The starting design is a nanobody directed at a DUF1090 domain-containing protein from Betaproteobacteria. It has no well-defined position on that target, so there are no dependable contacts to begin from. All structures and binding effects here are computed predictions, and experiments could show otherwise.

Target sequence: MKRSVWCLSAVLSVMALPAWADNPACQYRAAEIQNQINYARQHGNVHRERGLERALANVQMHCRDADLLRDVQEDIREQEEDIQERLDEIAEKRAEGRQDKVEKLEKKLERDRAKLEQLQDELKELQALGAQ

Starting nanobody: EVQLQASGGGFVQPGGSLRLSCAASGATFDALYMGWFRQAPGKEREFVSAISSSRKGRHYYADSVKGRFTISRDNSKNTVYLQMNSLRAEDTATYYCAWSEYGVRGQYFLYWGQGTQVTVSS

Residues are numbered sequentially along each chain, without an antibody numbering scheme. Each mutant is made from the best design so far, called the parent sequence, and is compared with it.

## Mutant 1: G106T

G106T, in CDR3, scores below the parent sequence and is dropped. Threonine adds a hydroxyl and restricts a flexible backbone, but neither version settles on the target, so contacts cannot explain the difference.

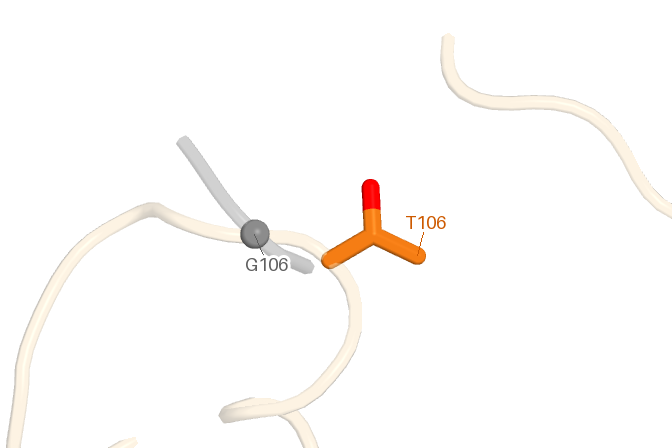
G106T with the old binder overlaid on the new pose and no target residue near enough to draw; close-ups show old side chains in gray, new ones in orange and target residues in blue. Dashes in these pictures mark polar contacts in a single prediction; the text goes by what most predictions agree on, which may be fewer bonds.

## Mutant 2: Y33F and R58S

With Y33F in CDR1 and R58S in CDR2, predicted affinity falls. The edits remove a hydroxyl and a positive charge, but placement remains uncertain and offers no explanation. Neither is kept.

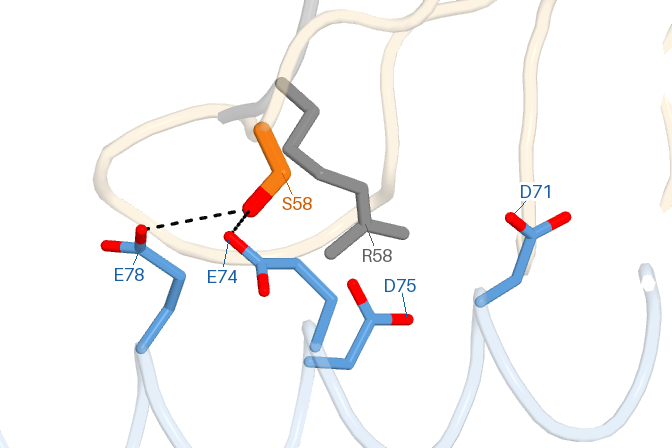
R58S with target residues D71, E74, D75 and E78.

## Mutant 3: Y102R, G106T, Q107G and L110M

Four CDR3 edits, Y102R, G106T, Q107G and L110M, together make the nanobody more likely to bind, by the model. A defined pose now appears. Binder R102 forms salt bridges with target E32 and E122, although it also lies against the like-charged R29. Binder M110 rests on the target's hydrophobic I33 and L52, while T106 and G107 only graze the helix around target N58.

Charge pairing and hydrophobic packing plausibly anchor the loop, but no single edit can take the credit. All four carry forward, including G106T, which scored lower on its own.

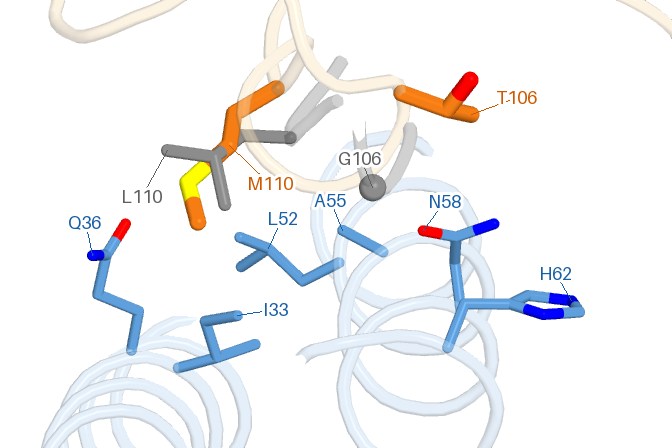
L110M and G106T with target I33, Q36, L52, A55, N58 and H62.

## Mutant 4: S54L, K56R, G103F and G107A

Combining S54L and K56R in CDR2 with G103F and G107A in CDR3 is predicted to weaken binding. In the parent sequence, binder S54 hydrogen-bonds to target E78, K56 pairs with target E81 and E85, and both glycines lightly touch the target. The mutant has no reliable pose and is set aside. Leucine cannot replace the serine's hydrogen bond, and larger residues may crowd the glycine sites.

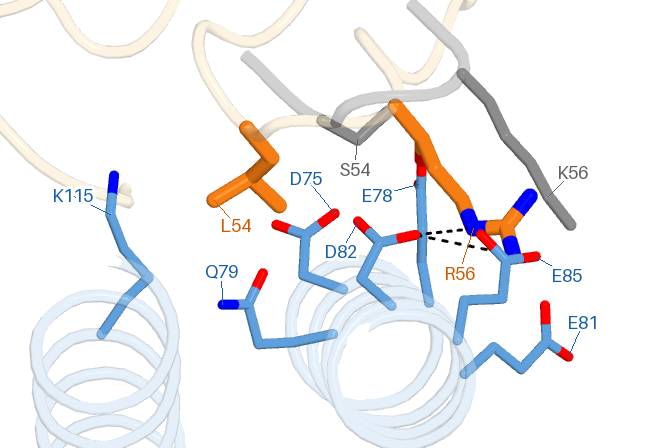
K56R and S54L with target D75, E78, Q79, E81, D82, E85 and K115.

## Mutant 5: D30S, Y33F, E101D and Y111V

The mutant carrying D30S and Y33F in CDR1 and E101D and Y111V in CDR3 is predicted to bind worse. Its placement becomes uncertain, and the parent sequence stays. Binder D30 and E101 had little or no contact to lose. The tyrosines are likelier causes: phenylalanine cannot make Y33's hydrogen bond to target D75, and valine may be too short to copy Y111's packing on target R48.

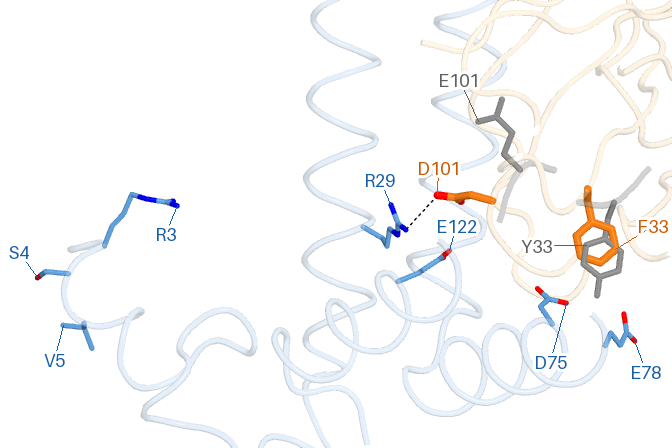
Y33F and E101D with target R3, S4, V5, R29, D75, E78 and E122.

## Mutant 6: L32N and F109Y

Predicted affinity rises with L32N in CDR1 and F109Y in CDR3, and both are kept. Binder L32 brushed target D75, K115 and L119, whereas asparagine brushes only K115. Y109 lightly meets target G51, R54, A55 and N58, where phenylalanine had no consistent contact.

These small changes may matter less than the accompanying shift in pose. The binder's framework R45 leaves the like-charged target R54 and gains a backbone hydrogen bond to target H62. CDR2 trades some contacts, with binder R55 now lying against target E85.

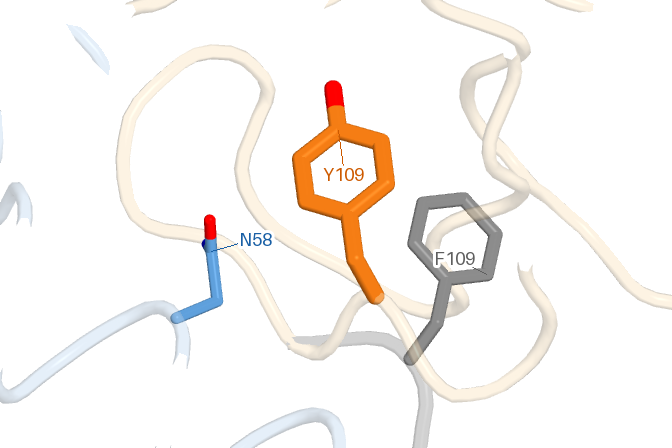
F109Y with target N58.

## Mutant 7: K56R, R102Y, T106G and M110I

K56R in CDR2, with R102Y, T106G and M110I in CDR3, scores far below the parent sequence. Binder R56 gains salt bridges to target D82 and E85, but the pose shifts and CDR3 gives up much of its hold. Y102 loses the salt bridge to target E122, G106 loses the hydrogen bonds to target D71, and I110 no longer engages target R48 or R54. These losses appear to outweigh the new charge pairs, and the set is discarded.

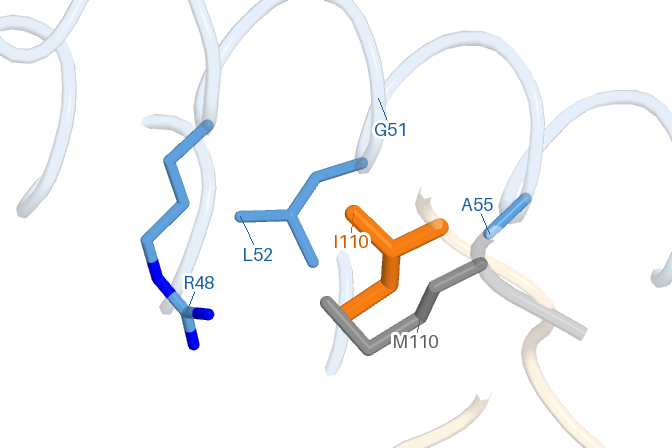
M110I with target R48, G51, L52 and A55.

## Mutant 8: S53T

S53T, in CDR2, is predicted to strengthen binding and joins the parent sequence. Neither serine nor threonine makes steady contact with the target. A hydrogen bond does appear elsewhere, between binder Y108 and target E32. The added methyl may act indirectly through loop shape, but the contacts do not show how.

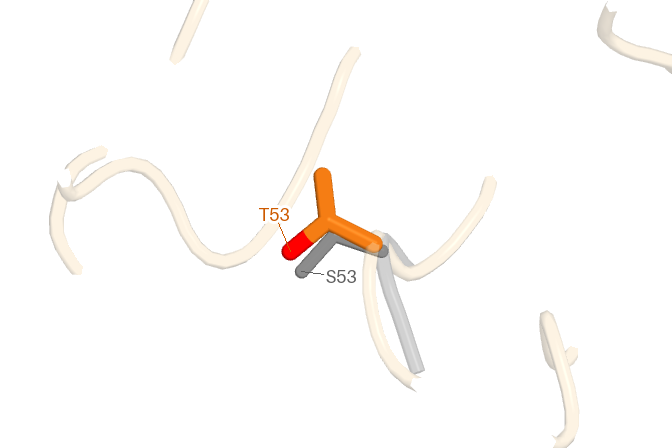
S53T, with no target residue near enough to draw.

## Mutant 9: R55G, R102G, V104P and M110I

With R55G in CDR2 and R102G, V104P and M110I in CDR3, the nanobody is much less likely to bind, by the model. The glycines erase the salt bridges from binder R55 to target E85 and E89, and from binder R102 to target E32 and E122. I110 again keeps only target G51 and L52, perhaps because it lacks methionine's flexible reach.

P104 packs against target D71, which valine only grazed, but the shifted pose also breaks the hydrogen bonds from binder S52 and S54 to target E78. None of the edits is retained.

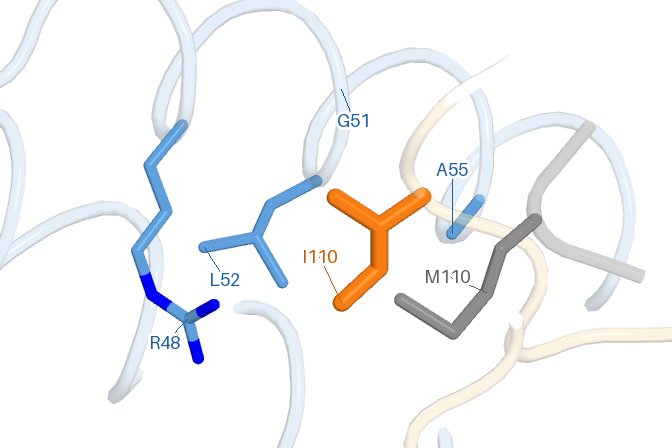
M110I beside target R48, G51, L52 and A55.

## Mutant 10: S54A and R58S

The CDR2 pair S54A and R58S lowers predicted affinity and is not kept. Alanine loses the hydrogen bond to target E78. Serine at binder position 58 only skims E78, where arginine lay along target R77 and E78 and formed a salt bridge with E81. Binder S52 and Y60 also let go of E78, with Y60 turning to target D75. The polar network around this glutamate seems to depend on several residues together.

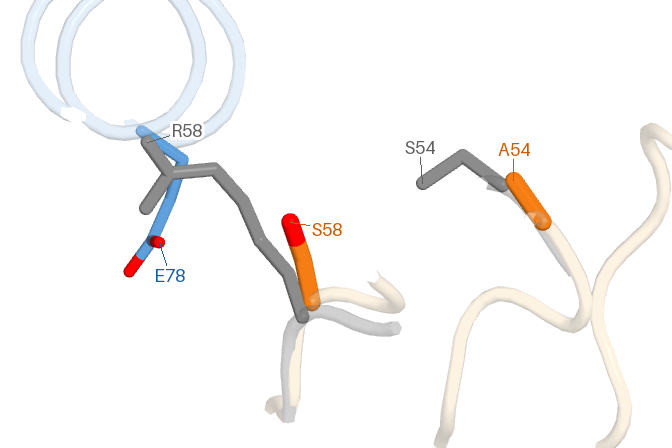
R58S and S54A with target E78, the old binder overlaid on the new pose.

## Mutant 11: R58G and T106I

R58G in CDR2 and T106I in CDR3 are predicted to weaken binding sharply. No dependable pose remains, and the parent sequence stands. Glycine removes the salt bridge to target E81, while isoleucine lacks the hydroxyl that threonine offered target D71. Either loss, or both, could be responsible.

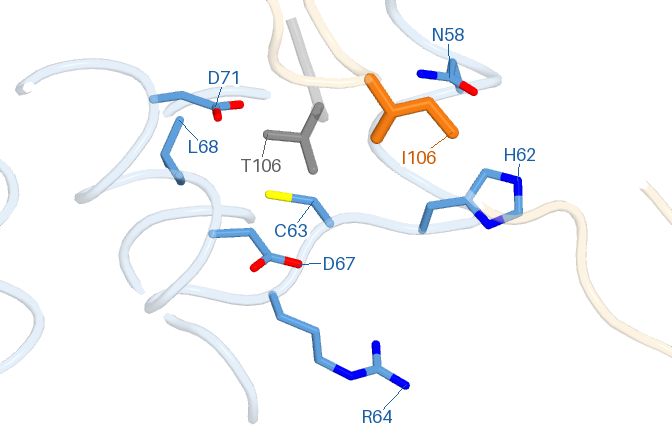
T106I overlaid on the earlier design's pose, with target N58, H62, C63, R64, D67, L68 and D71.

## Mutant 12: S54I

S54I alone, in CDR2, scores far below the parent sequence and is dropped. The nanobody loses its defined placement. A bulky hydrocarbon replaces the hydroxyl that bonded to target E78, which probably both removes an anchor and crowds a charged surface.

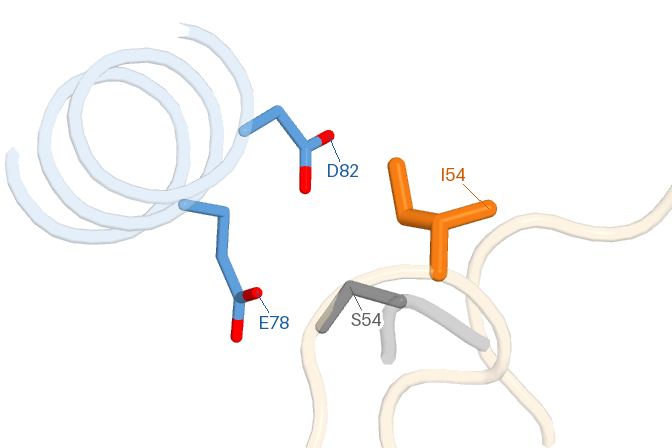
S54I overlaid on the earlier design's pose, with target E78 and D82.

## Mutant 13: R58E

For R58E, also in CDR2, predicted affinity falls steeply. The model can no longer place the binder with confidence, and the edit is discarded. Arginine paired with target E81 despite the nearby R77. Glutamate might suit R77, but it would face target E78 and E81, so the acidic neighbours appear to dominate.

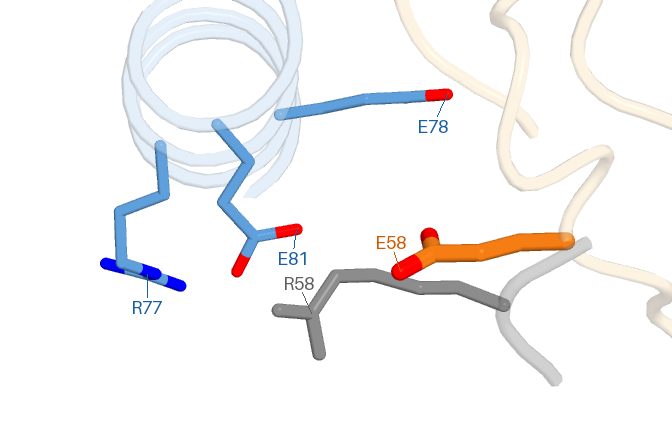
R58E with target R77, E78 and E81.

## Mutant 14: E101T and T106Y

The CDR3 edits E101T and T106Y give a mutant that is predicted to bind better, and it becomes the parent sequence. T101 gives up glutamate's salt bridge to target R48. Binder T106 packed against target C63, whereas Y106 spreads across V59, H62, C63 and D67. It loses threonine's side-chain bond to target D71 but keeps the backbone one, and adds hydrogen bonds to target R29 and the backbone of H62.

Elsewhere, binder K56 gains a salt bridge to target E81, and binder R105 a backbone hydrogen bond to target N58. Tyrosine's broad ring and polar tip are a plausible source of the gain, though the two edits are not tested separately.

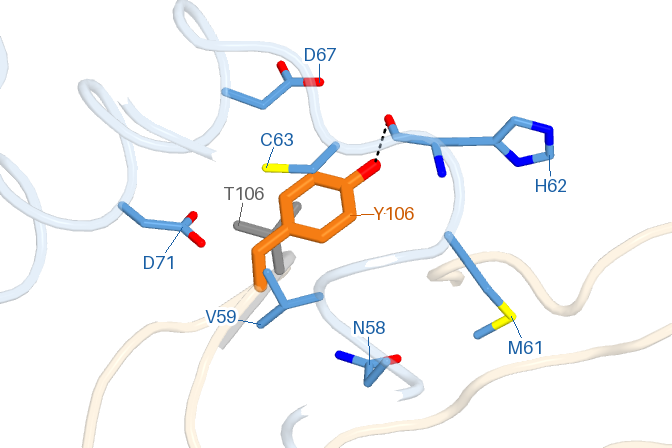
T106Y with target N58, V59, M61, H62, C63, D67 and D71.

## Mutant 15: S54G

S54G, in CDR2, is predicted to bind far worse and is not kept. The hydrogen bond to target E78 disappears, and binder Y33, R55 and K56 lose their packing on target E78, E85 and E81, respectively. R55 finds target D82 and E89 but also approaches the like-charged R86. Since glycine adds no bulk, crowding cannot explain every loss at this position, and the missing hydroxyl is the likely common cause.

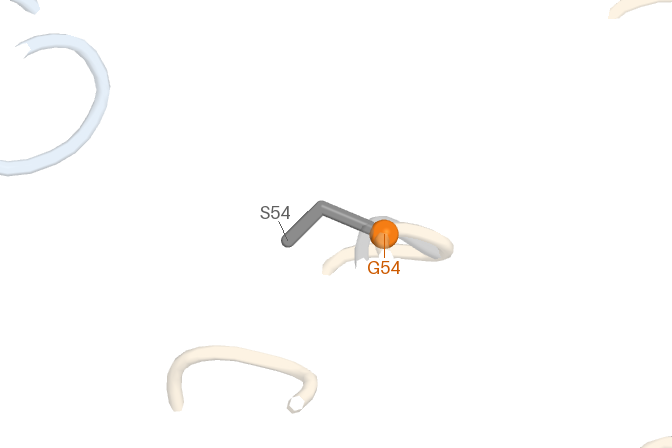
S54G with the old binder overlaid on the new pose and no target residue near enough to draw.

## The final design and what the target asks for

Mutant 14 is the best design overall. It scores far above the start and has a confidently predicted interface, carrying L32N, S53T, E101T, Y102R, G106Y, Q107G, F109Y and L110M.

Final nanobody: EVQLQASGGGFVQPGGSLRLSCAASGATFDANYMGWFRQAPGKEREFVSAISTSRKGRHYYADSVKGRFTISRDNSKNTVYLQMNSLRAEDTATYYCAWSTRGVRYGYYMYWGQGTQVTVSS

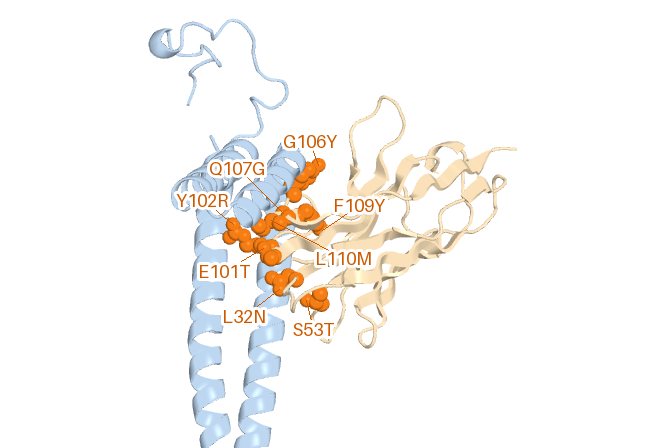
The whole final complex, with the target pale blue, the binder pale orange and side chains that differ from the start as orange spheres.

Along the target's acidic helix, from D71 to E85, the predictions favor hydrogen-bond donors and positive charges. Binder S52, S54 and Y60 converge on target E78, and Y33 bonds to target D75. Binder K56 and R58 pair with target E81, and R105 with target D71 and E74. Single edits give the clearest support to serine at 54 and to avoiding an acid at 58.

In the rest of CDR3, the favored pattern mixes charge with broad packing, though the evidence comes from combined edits and modelled contacts. It places arginine at 102 between target E32 and E122, tyrosine at 106 over target V59, H62 and C63, and flexible methionine at 110 across target R48, G51 and L52. Binder Y108 covers target I33 and L52, while framework F37, E44, R45 and W112 extend the interface around target N58 and M61.

The predictions argue against removing the hydroxyl at binder position 54, reversing the charge at 58, or combining edits that strip arginines and hydrogen-bond donors from the acidic surface.